Designing a minibinder for a glycolipid transfer protein domain

How can a small helical protein cover a greasy surface while accommodating the charges beside it? That is the problem posed by this glycolipid transfer protein domain-containing protein from Percomorphaceae, whose site combines methionines, leucines and aromatic rings with arginines and histidines. All structures and outcomes here are computed predictions about the interface, not measurements.

Target sequence: PGQTFQARKLLQFLRSSLAEDGEDVLLEPYLLSWDQLLNFMESLGTMVSFFSQKTRLLTSLPAQAYRSVRSMVEAELQAGMVSFSRRTDSGCRTLLRLHRSLLWLKLMLEGLSEGPDAEGRFKTSIRCSHVTDAYKVALAPHHPWMLRQAAEIVFLALPDREYFLQLVCVQKQEEATPVLRIIIHTLSVVHTRTQRLLAKYNMLELP

Starting minibinder, 78 residues: SGEEQRLVAEAISYLLANDASDSLRERVETFRAIRRALVAFAESEDEELREAAREFLDEFSEYLRRLEEELEEEEAAQ

Predicted structure:
């Protein structure tokens, strides 16, 4: 009930974040969608405080002055709050970090929505290759080599796939797949727009 | 075990939240959490996990010690 409701709230907020111009992303609904993603992550046993700190920082920005990703980026550039050589606690940097994690979450949801492969592999264990592949795409480019090696070992310790699905309140694969597919598509649209905006302002690699 | 599951969840949380450009303190905190998991894995009943963790732990710990030294130097210079 709550998880099903939260999934539809997630979709609602993701859709609401897509500005009518086809290019911009509205921050308030984007952050509300993150609140639902945090509920999802919390059911996995994940410590969400790292993400809630970031969403709280972005939420503290004046809603009228920083209505969208574009407006936030332009305001922070004009105010000199963005650095390309050293870390700052800018909204742009904070958004970039959420943006990178969002890709990993999207890829994880894709894995959960597809079920076992045609060969029926991983019937008694989590699909480590899928989790590893998602990590390699979304986060590994931003991690030092030593951390990447450690991550592979951590992924060996993940519980079986059925346990993992229970943590996200998906009791049967077939019941979850249509809703997840729609969410994944909408999330991809939001991610792609955010990616394009950050790229436009040369913000994909902020320290 | 339940402890291993907790440590896996913690390690995943740090992996999801962290990247190489975070502050040195945040990186040290991430590596410390990962090391706690690796130490537990080195005693795992799962042979594949146990062997992988034992084989890697010394190298990982050495890297972490160097990061901790860098952090100490950075904070002393401030």
């Amino acid at each position: 009930p709550g998880q099903t409701f939260q999934a539809r709230k997630l979709l609602q907020f993701l859709r609401s974040s897509l500005a009518e111009d086809g290019e911009d992303v509205l921050l308030e609904p984007y952050l509300l969608s993150w609140d639902q993603l945090l509920n999802f992550m919390e059911s996995l046993g994940t410590m969400v405080s790292f993400f809630s700190q970031k969403t709280r920082l972005l939420t503290s920005l004046p809603a009228q002055a920083y209505r969208s990703v574009r407006s936030m980026v332009e305001a922070e550039l004009q105010a000199g709050m963005v650095s390309f050589s050293r870390r700052t606690d800018s909204g742009c940097r904070t958004l970039l970090r959420l943006h990178r994690s969002l890709l990993w979450l999207k890829l994880m949801l894709e894995g959960l929505s597809e079920g076992p492969d045609a060969e029926g592999r991983f019937k008694t264990s989590i699909r480590c290759s899928h989790v590893t592949d998602a990590y390699k795409v979304a986060l590994a480019p931003h991690h030092p080599w030593m951390l990447r090696q450690a991550a592979e070992i951590v992924f060996l310790a993940l519980p079986d796939r059925e346990y993992f699905l229970q943590l996200v309140c998906v009791q049967k694969q077939e019941e979850a797949t249509p809703v997840l597919r729609i969410i994944i598509h909408t999330l991809s649209v939001v991610h792609t727009r955010t990616q394009r905006l950050l790229a436009k302002y040369n913000m994909l690699e902020l320290p | 075990s339940g402890e291993e599951q907790r440590l896996v969840a913690e390690a995943i949380s740090y992996l999801l939240a962290n990247d190489a450009s975070d502050s040195l303190r945040e990186r040290v905190e991430t590596f410390r959490a990962i090391r706690r998991a690796l130490v537990a894995f080195a005693e795992s009943e799962d042979e594949e996990l146990r062997e992988a963790a034992r084989e890697f732990l010394d190298e990982f710990s050495e890297y972490l010690r160097r990061l901790e030294e860098e952090l100490e130097e950075e904070e002393a210079a401030q």

Replacements always refer to the binder. Each mutant is made from and compared with the current lead, initially the starting design, and only improvements are carried forward.

Consider A11Y, S13V, D19L and F41W. Do they raise, lower or preserve predicted binding?

Result: They lower it sharply. Tyr11 loses the contact with target Val154, Val13 loses serine's hydrogen bond to the target's Met47 backbone, and Leu19 gives up salt bridges to target Arg97 and Arg100. Trp41 adds target Ile153, but the whole binder shifts, and no single replacement can be blamed.

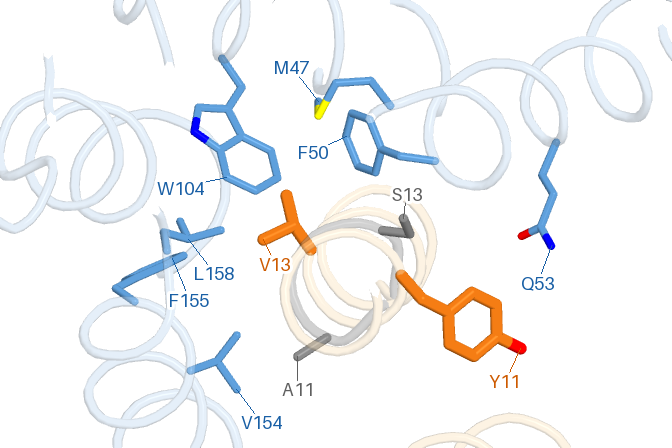
S13V and A11Y (old side chains gray, new orange) with target Met47, Phe50, Trp104 and Val154 (blue). Each close-up shows one of several predicted models, with close polar atoms joined by dashes; the text follows the consensus of the predictions, so the two can differ.

Would S13W with F41T make the binder better?

Result: Probably not; it looks worse. Trp13 spreads over target Leu38, Met41 and Phe51, while Thr41 gives up phenylalanine's packing against target Val154 and Ala157. That loss may outweigh the gain.

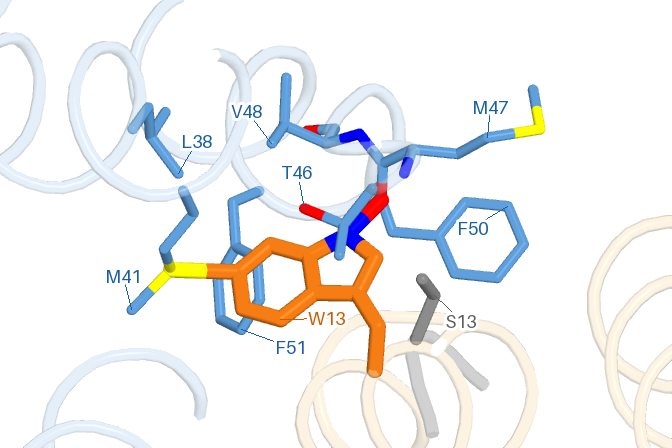
S13W with target Leu38, Met41, Met47 and Phe51.

Is D22Q with Y63W likely to make the binder stickier?

Result: No, it is predicted to be less sticky. Trp63 still rests on target Met146, but neutral Gln22 forfeits salt bridges to target Arg93 and Arg97, and binder Glu26 loses its bridge to target Arg87. Lost charge pairing is a plausible cause.

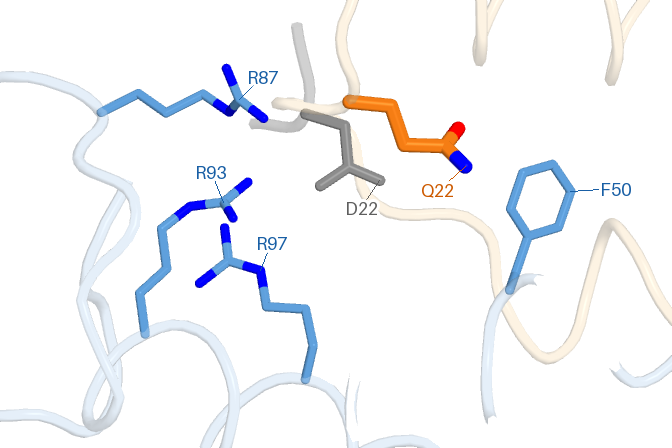
D22Q with target Arg87, Arg93 and Arg97.

Consider V8M with S23A. Does predicted binding rise, fall or hold?

Result: It holds. Met8 meets target Ala157 and Leu158 just as valine does, and Ala23 settles against target Arg87, to no clear benefit.

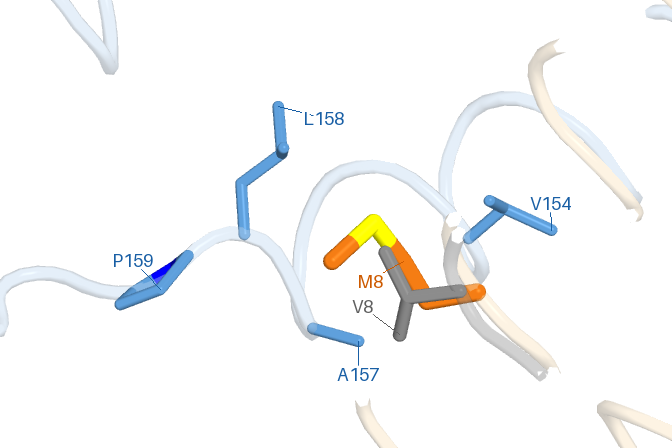
V8M with target Ala157 and Leu158.

Would F56S with E59V improve the binder?

Result: Probably not; it looks unchanged. Ser56 surrenders most of the ring's packing on target Met146, Gln149, Ala150 and Ile153, while Val59 stays on that methionine. New contacts, including binder Ile34 against target Ala150, may compensate.

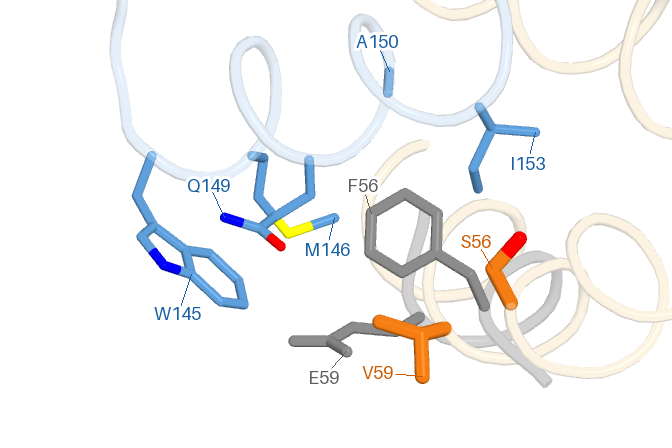
F56S and E59V with target Met146, Gln149, Ala150 and Ile153.

Is V8F with D19N likely to give a stickier binder?

Result: No, binding is expected to stay about the same. Phe8 adds target Val154 and Pro159 to valine's contacts, while Asn19 loses the salt bridges to target Arg97 and Arg100. The two effects may cancel.

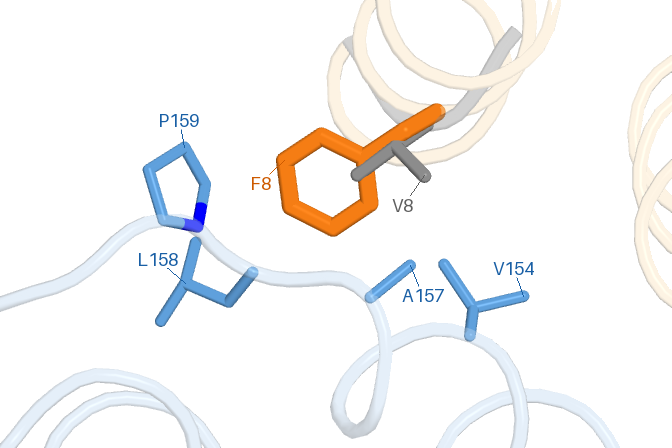
V8F with target Val154, Ala157, Leu158 and Pro159.

Consider A11Y with E26D. Does it raise, lower or preserve modelled binding?

Result: It lowers it. Tyr11 again loses alanine's contact with target Val154, suggesting that a large ring fits poorly here. Asp26 keeps glutamate's charge but is shorter, and no longer pairs with target Arg87.

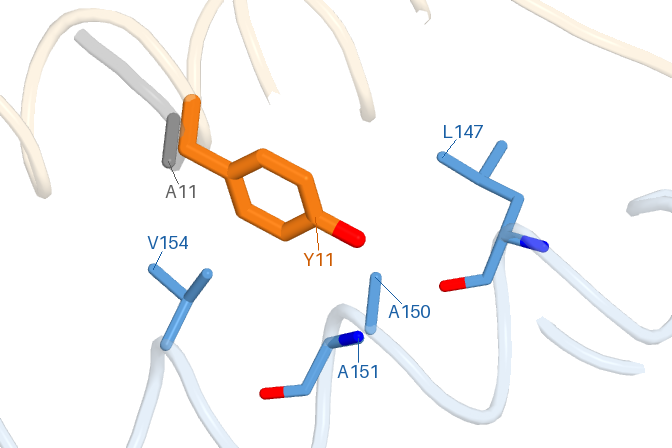
A11Y with target Leu147, Ala151 and Val154.

Would N18A with F56L make the binder better?

Result: Probably, yes, and this mutant becomes the current lead. Ala18, in the loop after the first helix, sits against target His143, which asparagine only grazes. Leu56, in the third helix, releases target Met146 but keeps Gln149, Ala150 and Ile153. A closer loop fit may help, though neither replacement is tested alone.

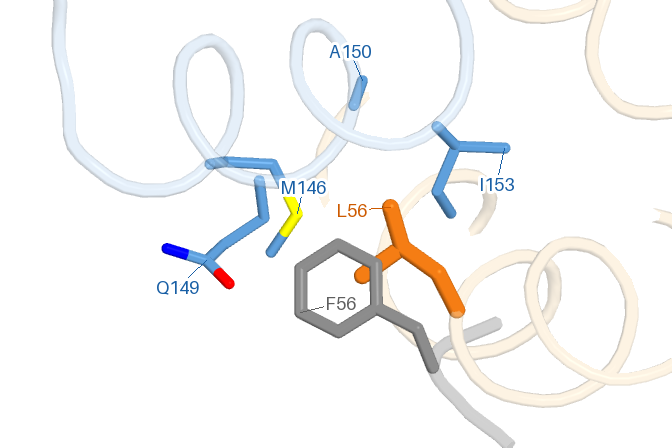
F56L with target Met146, Gln149, Ala150 and Ile153.

Is A9G with I34M likely to make the binder stickier?

Result: No, predicted binding is about unchanged. Met34, in the second helix, lies against target Leu147, Ala150 and Ala151, a patch isoleucine hardly reaches. Gly9 loses alanine's contact with target Leu44, perhaps offsetting this.

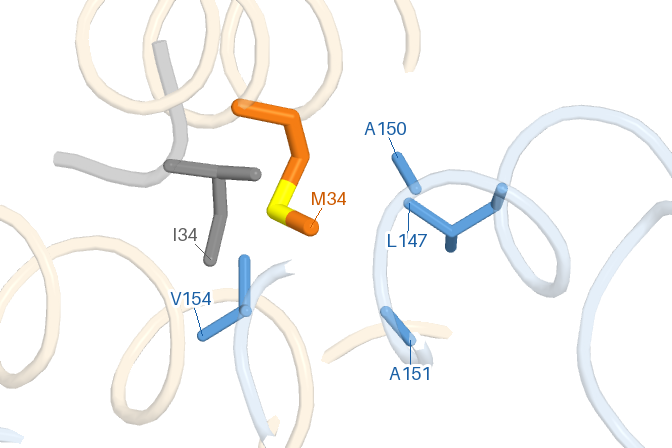
I34M with target Leu147, Ala150 and Ala151.

Consider R6F, L16A, A17M and L49F. What happens to predicted binding?

Result: It falls. Phe6 gains target Met47, Met17 extends to target Arg97 and Leu98, and Phe49 keeps leucine's partners. Ala16 retains its backbone hydrogen bond but trades packing on target Met41, Ser101, Trp104 and Leu105 for Phe51 alone. Underfilling that pocket may be the main cost.

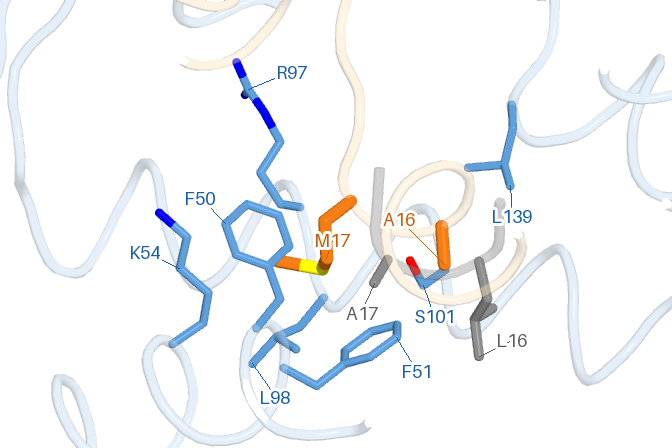
L16A and A17M with target Phe51, Arg97, Leu98 and Ser101.

Would A17M with S21D improve the binder?

Result: Probably, yes, and both replacements join the current lead. Where alanine touches target Phe51, the longer, flexible Met17 reaches Phe50, Arg97 and Leu98. Asp21 meets target Pro207, and binder Ala18 gains a backbone hydrogen bond to target His143. Either replacement could be responsible.

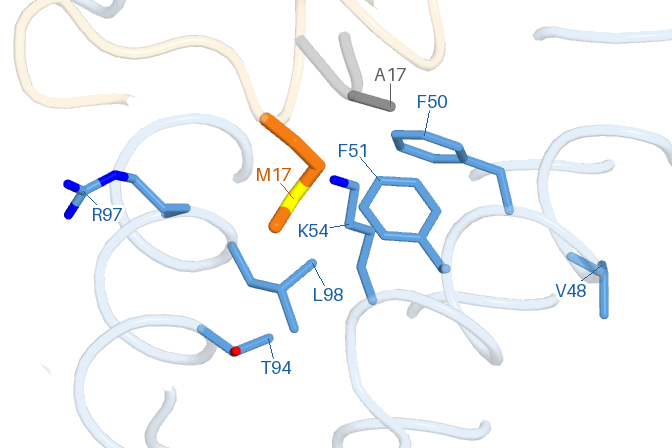
A17M with target Phe50, Phe51, Arg97 and Leu98.

Is S13I with A20K likely to make the binder stickier?

Result: No, it is predicted to bind about as well. Ile13 finds target Phe50 and Phe51, where serine now has no lasting contact. Lys20 keeps a backbone hydrogen bond with target His142 and adds packing there. Binder Ile12, however, leaves target Val154 and Phe155, possibly cancelling the gains.

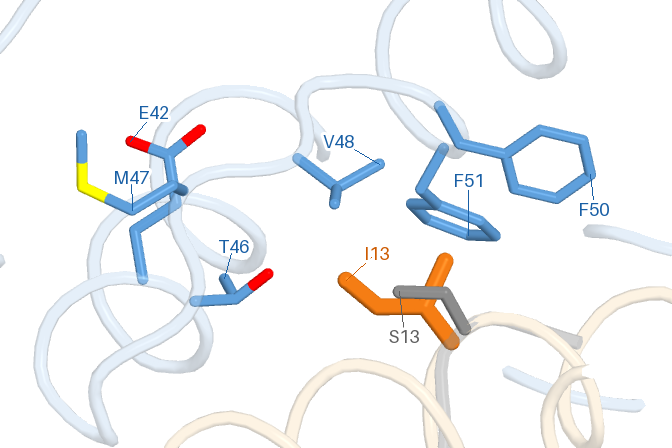
S13I with target Met47, Phe50 and Phe51.

Consider R6E, D19E, D46T and A53K. Do they raise, lower or preserve computed binding?

Result: They lower it greatly. Glu6 loses target Leu44, and Thr46 loses a salt bridge to target Arg127. Glu19 keeps both arginine bridges and Lys53 gains packing on target Ile153, so the contacts only partly explain so large a drop.

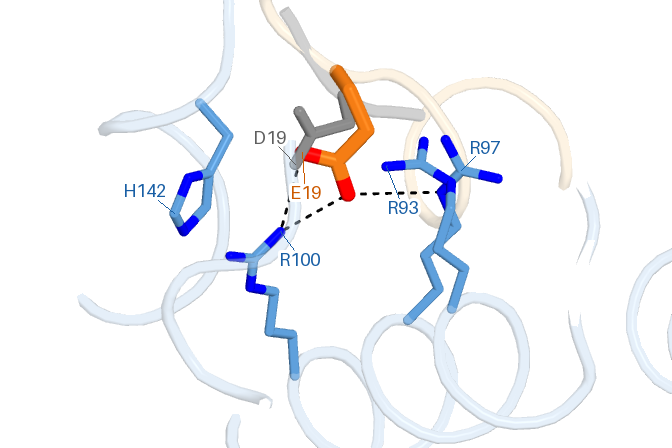
D19E with target Arg97 and Arg100.

Would S13R, D19N, D21A and L49I make the binder better?

Result: Probably not; it looks worse. Arg13 gains target Met41 and Leu44, Ala21 stays on target Pro207, and Ile49 adds target Leu156. Asn19 exchanges two salt bridges for a hydrogen bond to target Arg97, and binder Ala18 stops packing against target His143. Both losses may contribute.

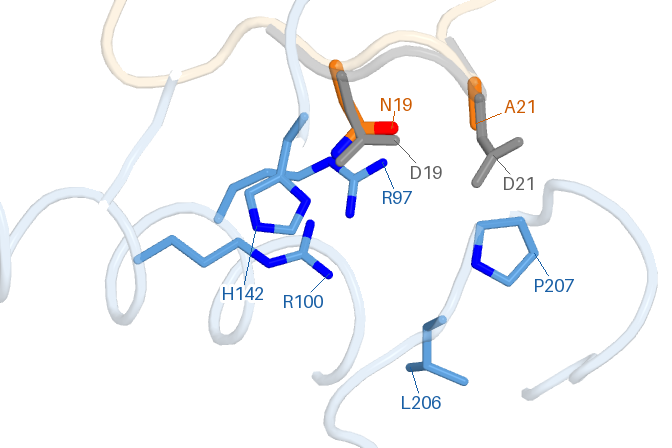
D19N and D21A with target Arg97, Arg100 and Pro207.

Are L16V, E29L, L56M and E59D likely to give a stickier binder?

Result: No, it is predicted to be far less sticky. Val16 keeps target Trp104 and gains Phe51, but loses packing on Trp34 and Ser101. Asp59 scarcely reaches target Met146, which glutamate contacts. Met56 keeps leucine's partners and position 29 stays off the interface, so the shortened side chains are the likelier causes.

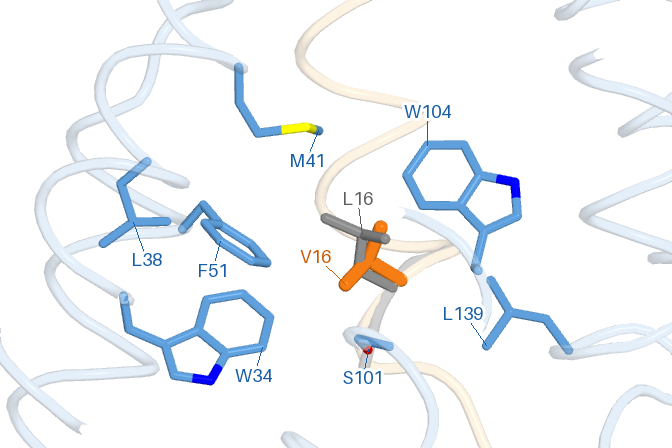
L16V with target Trp34, Phe51, Ser101 and Trp104.

Consider L16F with A20K. Does predicted binding rise, fall or hold?

Result: It holds. Phe16 keeps leucine's contacts and adds target Leu38, Phe51 and Leu105, while Lys20 again leans on target His142. The pocket seems to accept extra bulk without rewarding it.

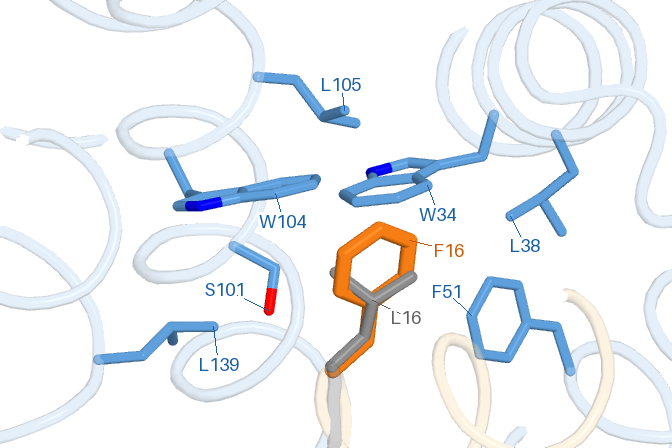
L16F with target Trp34, Leu38, Phe51, Trp104 and Leu105.

Would A9G, S13I, A20K and I34M make the binder better?

Result: Probably, yes, and all four enter the current lead. Ile13 covers target Met47, Phe50 and Phe51, which serine leaves untouched. Met34 turns glancing contacts with target Leu147, Ala150 and Val154 into packing, Lys20 rests on target His142, and Gly9 only brushes target Met47. These replacements look neutral as two earlier pairs, one on an older lead, so small gains may be adding up.

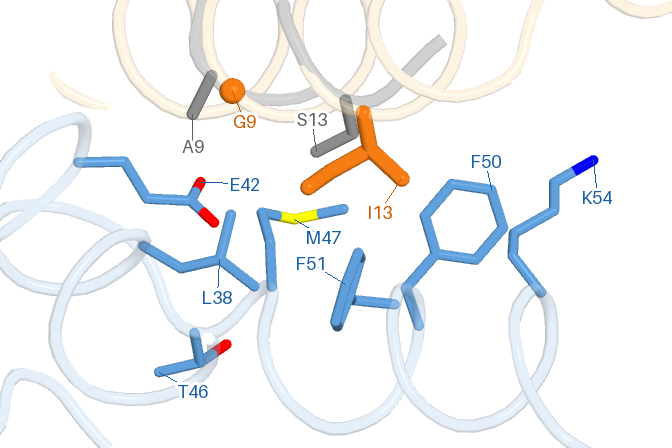
S13I and A9G with target Met47, Phe50 and Phe51.

Which design comes out best? This last mutant does, carrying A9G, S13I, A17M, N18A, A20K, S21D, I34M and F56L. It is predicted to be far better than the start, and its interface is modelled with confidence.

Final sequence: SGEEQRLVGEAIIYLLMADKDDSLRERVETFRAMRRALVAFAESEDEELREAARELLDEFSEYLRRLEEELEEEEAAQ

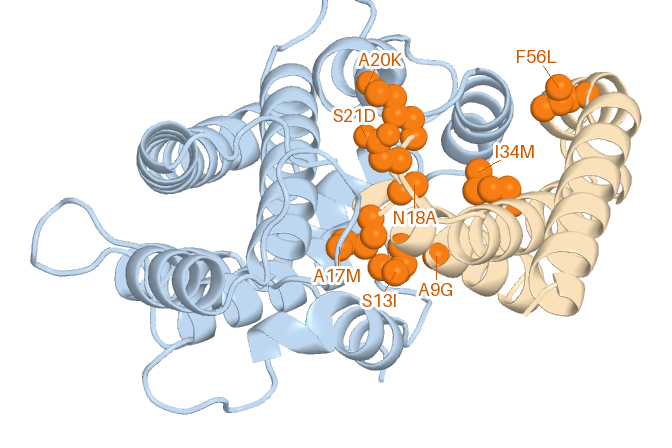
The final complex, with the target pale blue, the binder pale orange and side chains that differ from the start as orange spheres.

What does this target want from a binder? The predictions favor hydrophobic coverage from all three helices. On the first, Ile13 covers target Met47, Phe50 and Phe51, Met17 reaches target Arg97 and Leu98, and leucine or phenylalanine at 16 fills the space by target Trp104. From the other two, Met34, Phe41 and Leu56 line the target's surface from Leu147 to Ala157, although position 56 seems not to need a ring.

In the binder's loops, they favor a small Ala18 against target His143 and acids facing the target's arginines: Asp19 for Arg97 and Arg100, Asp22 for Arg93, and Asp46 for Arg127. Binder Glu26, in the second helix, likewise pairs with target Arg87.

They disfavor mutants that put tyrosine at binder position 11, shrink 16 or 41, or neutralize or shorten those acids, though D19N is tolerated alongside V8F. Because every mutant combines replacements, these preferences are inferences, and added contacts alone do not guarantee better predicted binding.